The target was a DUF3617 family protein from Comamonadaceae.

Target sequence: MNRSLHAIASLLLTGGTFSAANAAPPDYPPRKPGLWEMKMSQPDAPEGKPHVVQQCIDARTDAAMREMGGGASRQACSRQDTRKEGGKIVVDSVCQMGATTLTSHSEVSGDFGSSYRMESHTTYDPPMAGRAKGSAVMEAKWLGPCKAGQKPGDMVMPDGRTMNFMDMKPIPKKK

Starting minibinder sequence: DDDDDDDDDDEEFVKNIIKQAKKLVEGKSKSDKKEILELIYQYFEEIFPPLSAELYKELEKLKK

Modelled complex:
């Protein structure tokens, strides 16, 4: 029932740097605006079901999501090494989550204008919820323009109901 | 400027996810509620992993 916990660290690597001097780490490339199908699975938890969601994005919303992920990584990770190998983005990181150290290896391949795949493998020390390792796969495919009635930031569930990322973002309080 | 805004933003983000998750599961059977909440967790742990532990705890409360 709690088998999903082990996939936590796969996205700690969304922001990365090769060895930035004083600049923020480079984010992943922008995704093409439109409707994306996101299929998520956890190969090391076979009783866990793969899940599919659709996401409507535009450039502004995609950038906001990358900024949120990059900020979280800068706060949590003491090490993050991003490099390009054979057409893939490869990220290795060491991050802290409470008392647990997460050591992750991620590979991102494909094209952020059509289809891409993220695959992550994480170790947890000490183990989290009895798990010392986790893996995650996300496969994304561009489906075309967002459908009528959809707004940028919409996450569309299999039953048609939606959440919206822009309604979840923290409201700026000091500005 | 300072860095304490990041902690408040993370907590507010998780609270906002939970607020919308509650709306998504209104009127659903226990089985459907569990499925939707697992999907939400899986999506956000893939996108924003550092928030995943707190998000997991809060979503489990909704499963009852």
């Amino acid at each position: 029932m709690n088998r999903s916990l082990h996939a936590i660290a796969s996205l700690l690597l969304t922001g990365g740097t090769f060895s930035a001097a004083n600049a923020a780490p480079p984010d992943y490339p922008p995704r093409k605006p439109g409707l994306w199908e996101m299929k998520m699975s956890q190969p090391d938890a076979p009783e866990g079901k793969p899940h599919v969601v659709q996401q409507c994005i535009d450039a502004r919303t995609d950038a906001a999501m990358r900024e949120m992920g990059g900020g979280a990584s800068r706060q949590a990770c003491s090490r993050q090494d991003t490099r390009k190998e054979g057409g893939k983005i490869v990220v290795d990181s060491v991050c802290q989550m409470g008392a647990t150290t997460l050591t992750s290896h991620s590979e991102v391949s494909g094209d952020f204008g059509s289809s891409y795949r993220m695959e992550s493998h994480t170790t947890y020390d000490p183990p989290m919820a009895g798990r010392a390792k986790g893996s995650a796969v996300m496969e994304a495919k561009w489906l075309g323009p967002c459908k009528a009635g959809q707004k940028p930031g919409d996450m569309v569930m299999p039953d048609g109901r939606t959440m919206n990322f822009m309604d979840m973002k923290p409201i700026p309080k000091k500005k | 400027d300072d860095d304490d805004d990041d902690d408040d933003d993370d907590e507010e983000f998780v609270k906002n996810i939970i607020k919308q998750a509650k709306k998504l599961v209104e009127g659903k059977s226990k089985s459907d509620k569990k499925e939707i909440l697992e999907l939400i967790y899986q999506y956000f742990e893939e996108i924003f992993p550092p928030l995943s532990a707190e998000l997991y705890k809060e979503l489990e409360k909704l499963k009852k």

All structures and binding outcomes described here were computed predictions, not measurements.

## Round 1: L39Y, I40A and E45Y

Together, L39Y, I40A and E45Y were predicted to weaken binding and were dropped. Binder Y39 added contacts with target V52 and M163, binder A40 met target F165 instead of M163, and binder Y45 hydrogen-bonded to target T122 and the G134 and S135 backbone. The binder shifted, however, and its D6 and D9 left target Q75 and P170, which may have outweighed the gains.

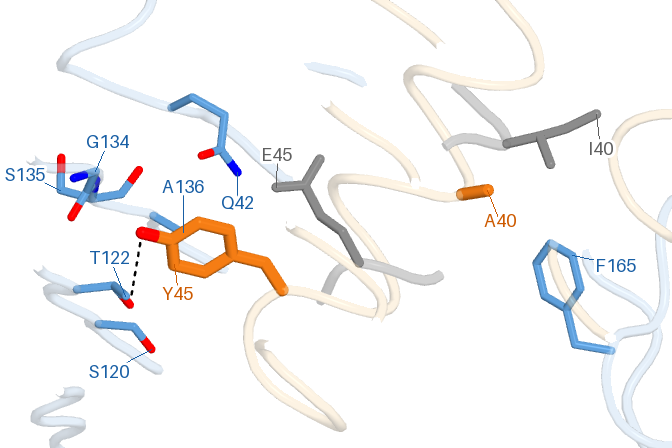
E45Y and I40A, with old side chains in gray, new ones in orange, and target residues including T122, G134, S135 and F165 in blue. Here and below, any dashes link polar atoms that lie close in one sampled model; the description keeps to bonds found in a majority of the models.

## Round 2: D5H and I36M

The variant with D5H and I36M was predicted to bind more tightly than the starting design, and both edits were kept. Binder H5 reached target M68 and G71 from a loop position that had lacked a stable partner. In the second helix, binder M36 settled against target M157, a plausible match between flexible, nonpolar side chains. Neither edit was tested alone.

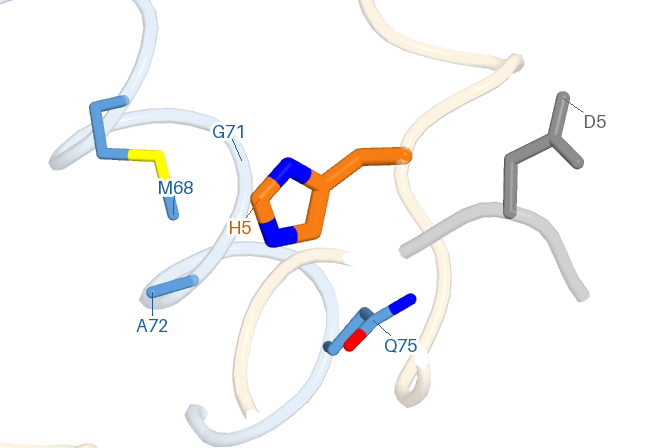
D5H with target M68, G71, A72 and Q75, the earlier binder superimposed on the new pose.

## Round 3: Q42L, F48R and P49N

Q42L, F48R and P49N were predicted to destabilize the complex and were discarded. Binder F48 had rested against target M68, G69 and F165, whereas the arginine lay by target P26 and Y28 in an altered pose. A charged group probably suited the original nonpolar patch poorly. Binder L42 also lost the hydrogen bond to target H51, and binder N49 made only marginal contact.

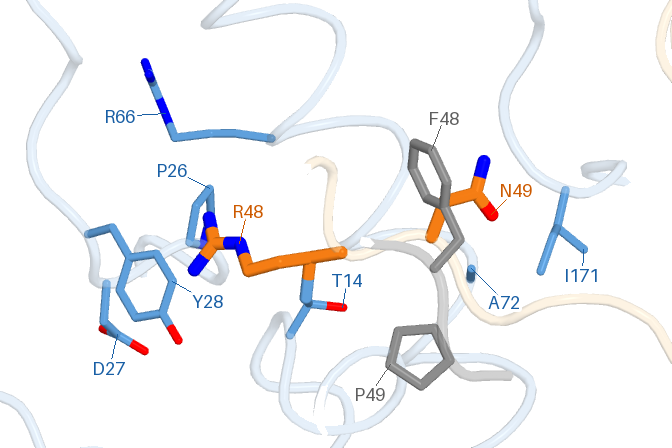
F48R and P49N with target P26, Y28, A72 and I171.

## Round 4: D10N

D10N alone was predicted to strengthen binding and joined the best design so far. The aspartate, in the binder's first helix, had only grazed the target. Asparagine donated a hydrogen bond to the backbone of target A72, lay against A72, Q75 and M97, and bonded to Q75 through its own backbone. The neutral amide probably helped because it can pair with a backbone carbonyl, as a charged carboxylate cannot, and costs less to bury.

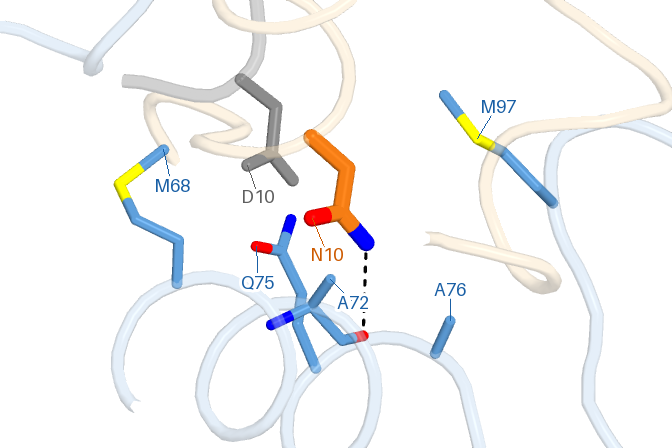
D10N with target A72, Q75 and M97.

## Round 5: E12R and E46L

Predicted binding was essentially unchanged by E12R and E46L, and the pair was not adopted. Binder R12 gave up the glutamate's contact with target P170 and its hydrogen bond to the I171 backbone. Binder L46 exchanged a hydrogen bond to target S120 and contact with M118 for contacts with M40 and V137.

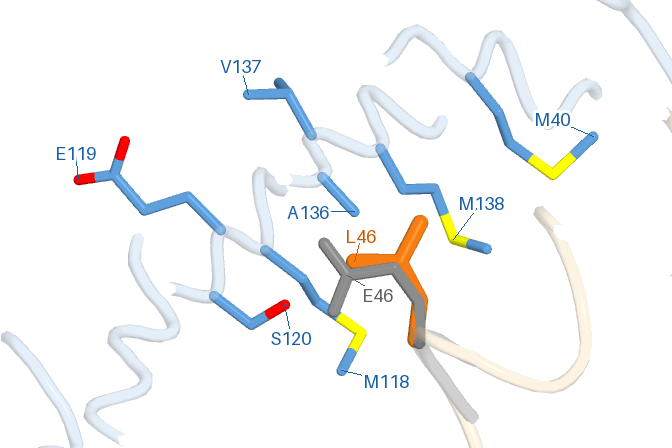
E46L with target M40, S120, V137 and M138.

## Round 6: F13Y and Q42R

With F13Y and Q42R, the design was predicted to bind about as tightly as before, so neither was kept. Binder Y13 stayed against target M68 and P170 while trading M168 for K169, suggesting that either aromatic ring fitted. Binder R42 lost the hydrogen bonds to target Q42 and H51 and approached the positive target R131, with no evident net penalty.

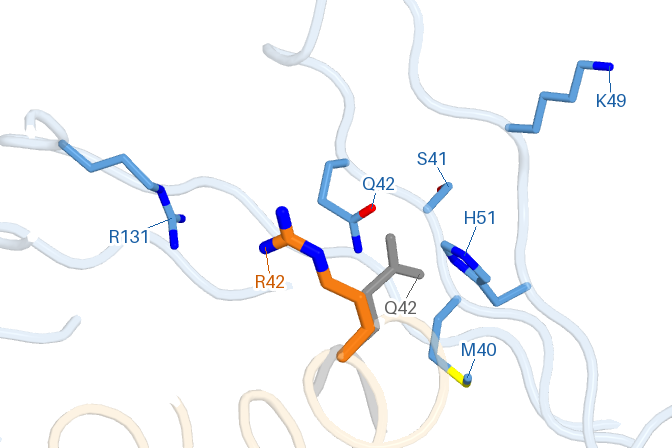
Q42R with target M40, Q42, H51 and R131.

## Round 7: I17F and E45F

I17F and E45F were predicted to weaken binding and were set aside. Binder F17 reached target M163 as well as M168, and binder position 45 moved from target A136 to L102. The pose changed, separating binder N10 from target A72 and M97. Accommodating the larger rings may thus have disrupted a useful site elsewhere.

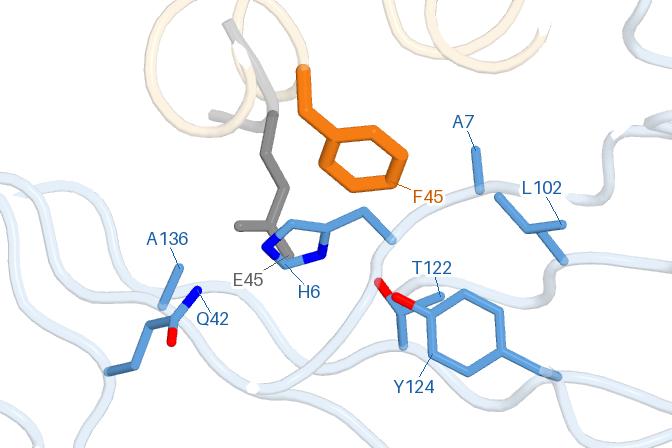
E45F with target L102, T122, Y124 and A136.

## Round 8: E46L

On its own, E46L was predicted neither to strengthen nor to weaken binding, and it was not retained in this round. The leucine lay against target strand residues M40, A136, V137 and M138. This nonpolar fit apparently only offset the lost hydrogen bonds from binder E46 to target S120 and from binder Q42 to target H51.

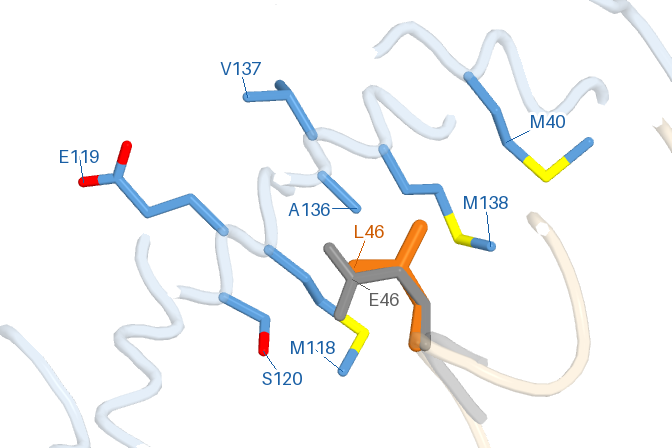
E46L with target M40, M118, S120, A136 and M138.

## Round 9: E35Q and S52Y

The variant carrying E35Q and S52Y was predicted to bind far more weakly and was rejected. Neutralizing binder E35 removed its salt bridge to target K49, while binder Y52 merely brushed target M97. Binder N10 also lost target M97, and binder Y43 lost target M138. The missing charge pair may have mattered, but its effect could not be separated from that of the bulky tyrosine.

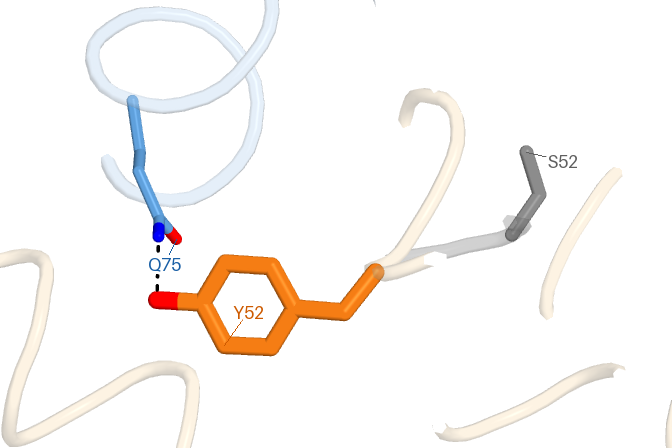
S52Y with target Q75, the earlier binder superimposed on the new pose.

## Round 10: Q20E, Y41F and P50E

Q20E, Y41F and P50E left the predicted stability of the complex about level, and the best design so far stood. Binder E20 stayed beside target M163 and M168 but lost the glutamine's hydrogen bond to the N164 backbone. Binder F41 engaged target M128, and binder E50 hydrogen-bonded to target S73 while remaining against C77 and C95. The added contacts brought no net gain.

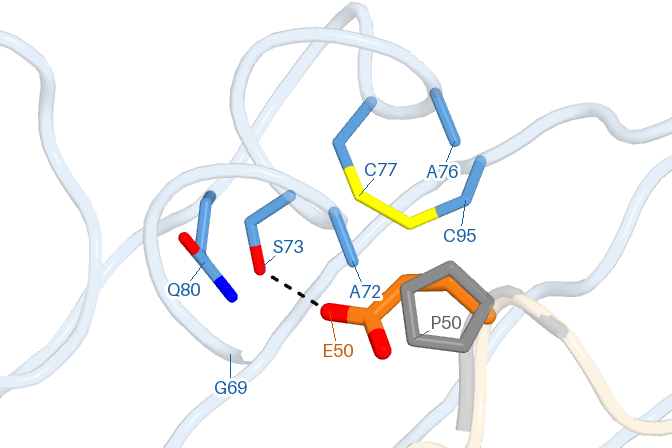
P50E with target A72, S73, A76, C77 and C95.

## Round 11: E12R, P50E and A53G

Combining E12R, P50E and A53G was predicted to destabilize the complex, and none was carried forward. Binder R12 lost the hydrogen bond to target I171. In the third helix, binder E50 lacked the proline's contacts with target C77 and C95, binder G53 no longer reached target T100, and binder L51 and E54 left target M97. Since the other edits had appeared in neutral variants, suspicion fell on glycine, which can loosen a helix, although it was not tested alone.

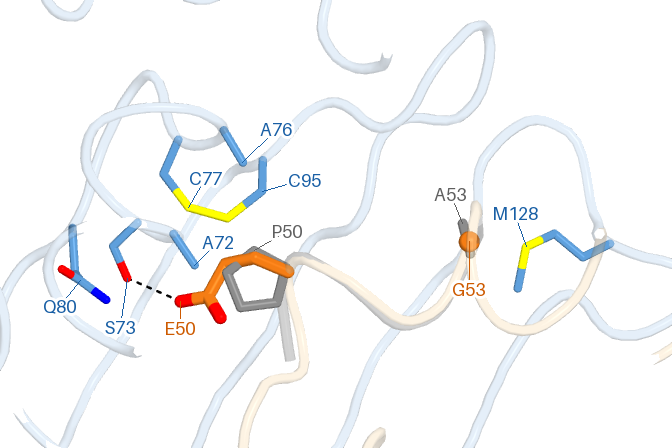
P50E and A53G with target S73, C77, C95 and M128.

## Round 12: Q20E, L39T and E46L

Q20E, L39T and E46L were together predicted to stabilize the complex, and all entered the best design so far. Binder T39 kept target H51 and M157 but released M40, V53 and P158, while binder L46 covered target M40 and A136 through M138. Binder E20 sat near the similarly charged target D167.

E46L had been neutral alone and Q20E neutral in combination, pointing to L39T or to cooperation among the edits. A smaller residue at position 39 may have let L46 fit better against target M40, but the contacts did not establish this.

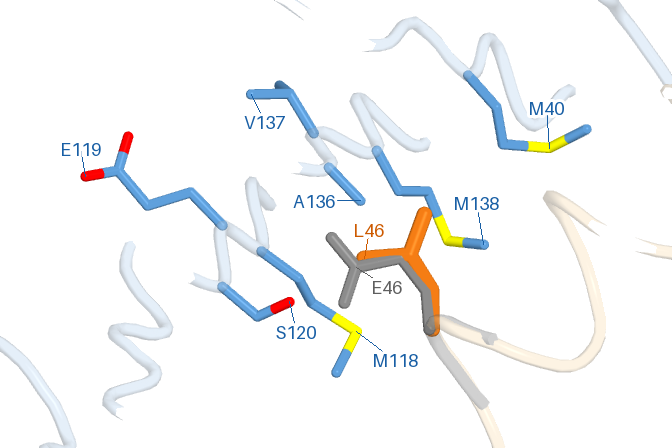
E46L with target M40, A136, V137 and M138.

## Round 13: D2G, E20Q and E45A

No appreciable change in binding was predicted for D2G, E20Q and E45A, which were not kept. Restoring binder Q20 recovered the hydrogen bond to the target N164 backbone and removed the charge beside D167. Binder A45 lost the glutamate's contacts with target Q42 and A136, and binder position 2 remained unengaged. These effects were either small or cancelled out.

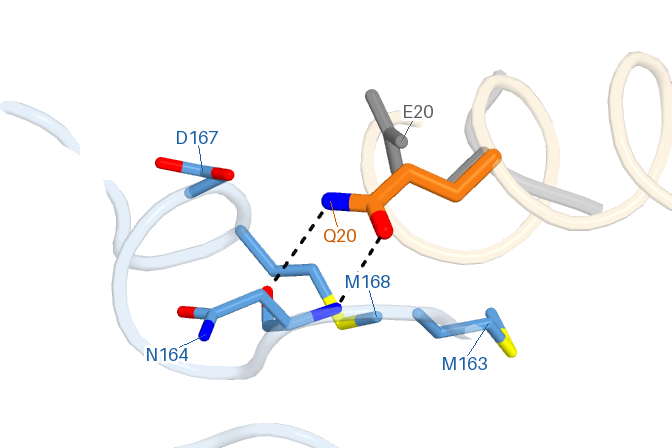
E20Q with target M163, N164, D167 and M168.

## Round 14: N10T and L46P

The design with N10T and L46P was predicted to bind more weakly and was dropped. Binder T10 hydrogen-bonded to target Q75 but no longer to the A72 backbone. Binder P46 retained only target M138 from the leucine's patch. Threonine's shorter reach and proline's tendency to distort helices were both plausible causes.

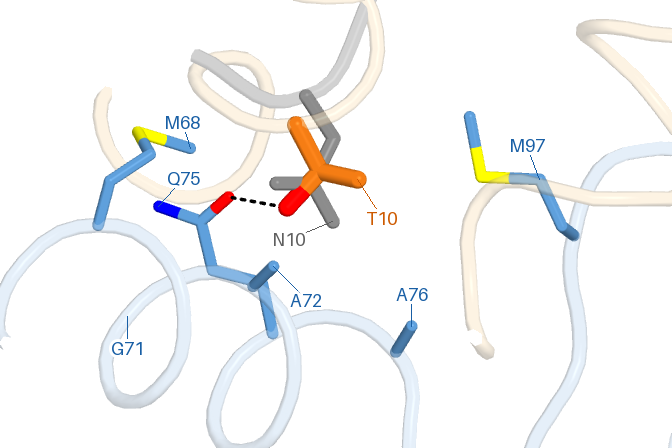
N10T with target A72, Q75 and M97.

## Round 15: Q42I

Q42I was predicted to leave binding much the same and was not adopted. Isoleucine preserved the contacts with target M40, Q42 and H51 without the glutamine's hydrogen bonds. Those bonds therefore seemed dispensable, perhaps partly because binder T39 now bonded to target H51.

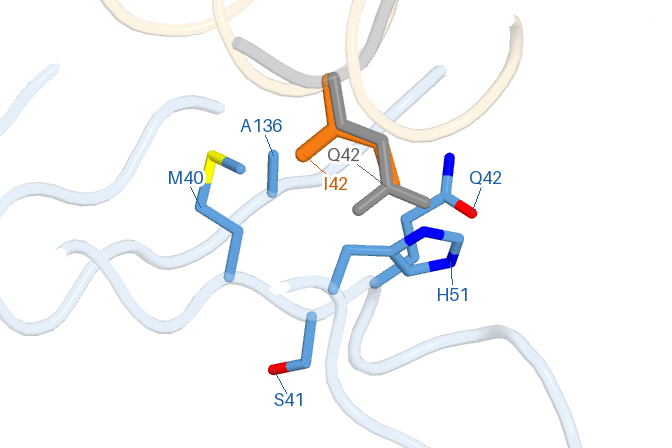
Q42I with target M40, Q42 and H51.

## Round 16: N10H, F44Y and Y56K

N10H, F44Y and Y56K were predicted to weaken binding severely and were rejected. Binder H10 still touched target A72 but lost the asparagine's hydrogen bonds, and binder K56 abandoned target M128 and A129, where the tyrosine had rested. Binder Y44 added target M163, but the pose moved, breaking the bonds from binder E12 and E26 to target I171 and R161. Losses on both the first and third helices probably contributed.

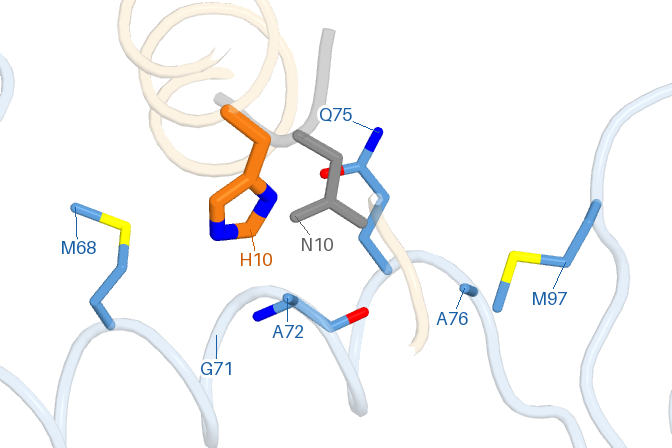
N10H with target M68, A72, Q75 and M97.

## Round 17: E12Q

The E12Q variant was predicted to bind about as tightly as the best design so far and did not replace it. Binder Q12 remained against target P170 without the hydrogen bond to the I171 backbone. Neither that bond nor the negative charge appeared essential.

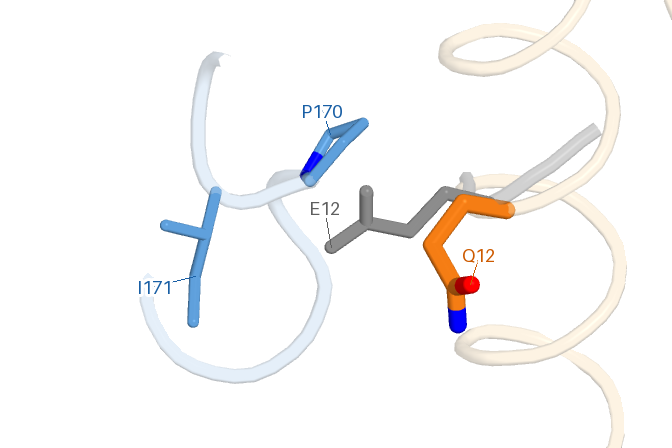
E12Q with target P170 and I171.

## Round 18: D8S and Q42F

D8S and Q42F had little effect on predicted binding and were left out. Binder position 8 only skimmed target Q75 before and after. Binder F42 lay against target Q42 and H51 without hydrogen bonding, again suggesting that this position tolerated varied side chains.

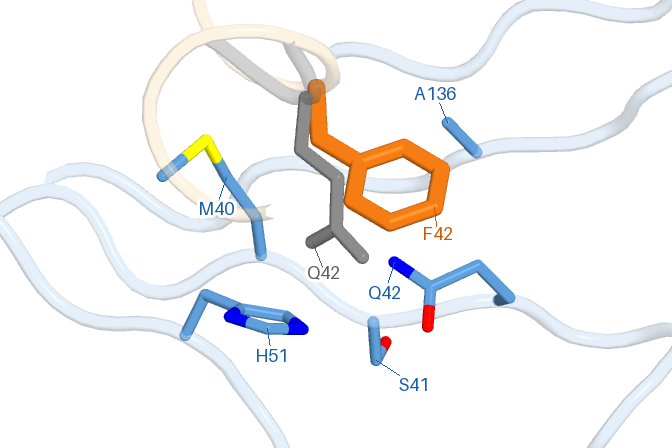
Q42F with target M40, Q42 and H51.

## Round 19: D7L

D7L was predicted neither to stabilize nor to destabilize the complex and was not kept. Like the aspartate, binder L7 stayed at the fringe near target Q75, and it also grazed target K173. These polar neighbours probably offered leucine little chance of burial.

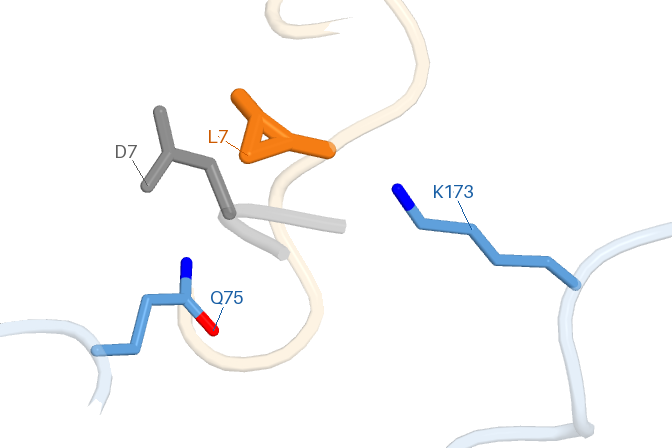
D7L with target Q75 and K173.

## Final design and target preferences

The best design overall came from round 12 and carried D5H, D10N, Q20E, I36M, L39T and E46L. It was predicted to bind far more tightly than the starting design, with a confidently modelled interface.

Final sequence: DDDDHDDDDNEEFVKNIIKEAKKLVEGKSKSDKKEMLETIYQYFELIFPPLSAELYKELEKLKK

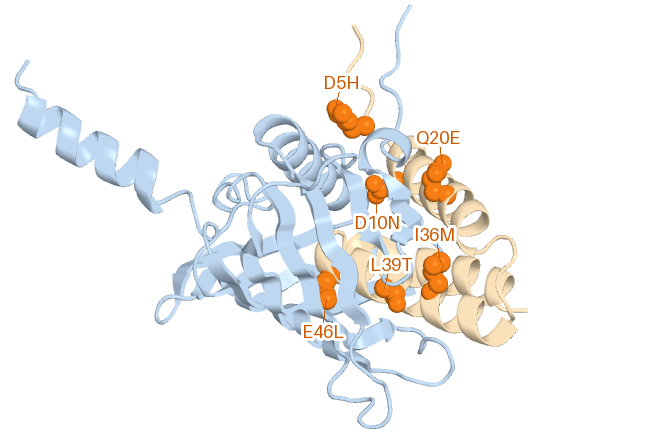
The final complex, with the target in pale blue, the binder in pale orange, and side chains that differ from the start as orange spheres.

The predictions favored nonpolar coverage of this methionine-rich target. Binder aromatics F13 and F48 met target M68 and F165, while binder L24, M36 and I40 covered the region of target M157 and M163. Binder Y43, L46 and I47 occupied the strand surface around target M40 and M138, and binder A53 and Y56 reached target T100 and M128. Several of these positions were never varied, so their roles rested on the modelled contacts.

The clearest individual preference was for asparagine over aspartate at binder position 10, providing a neutral hydrogen-bond donor for the target A72 backbone. Support for H5 with M36, for T39 with E20 and L46, and for keeping binder E35 opposite target K49 came only from combined edits. Binder positions 7, 12 and 42 tolerated substitution without predicted benefit.

The predictions disfavored combinations that put charge at binder position 48 or 56, proline or glycine at helical positions 46 and 53, or aromatic rings at 17, 39, 45 or 52, as well as those that replaced N10. New contacts brought no predicted advantage when the binder shifted away from its established ones.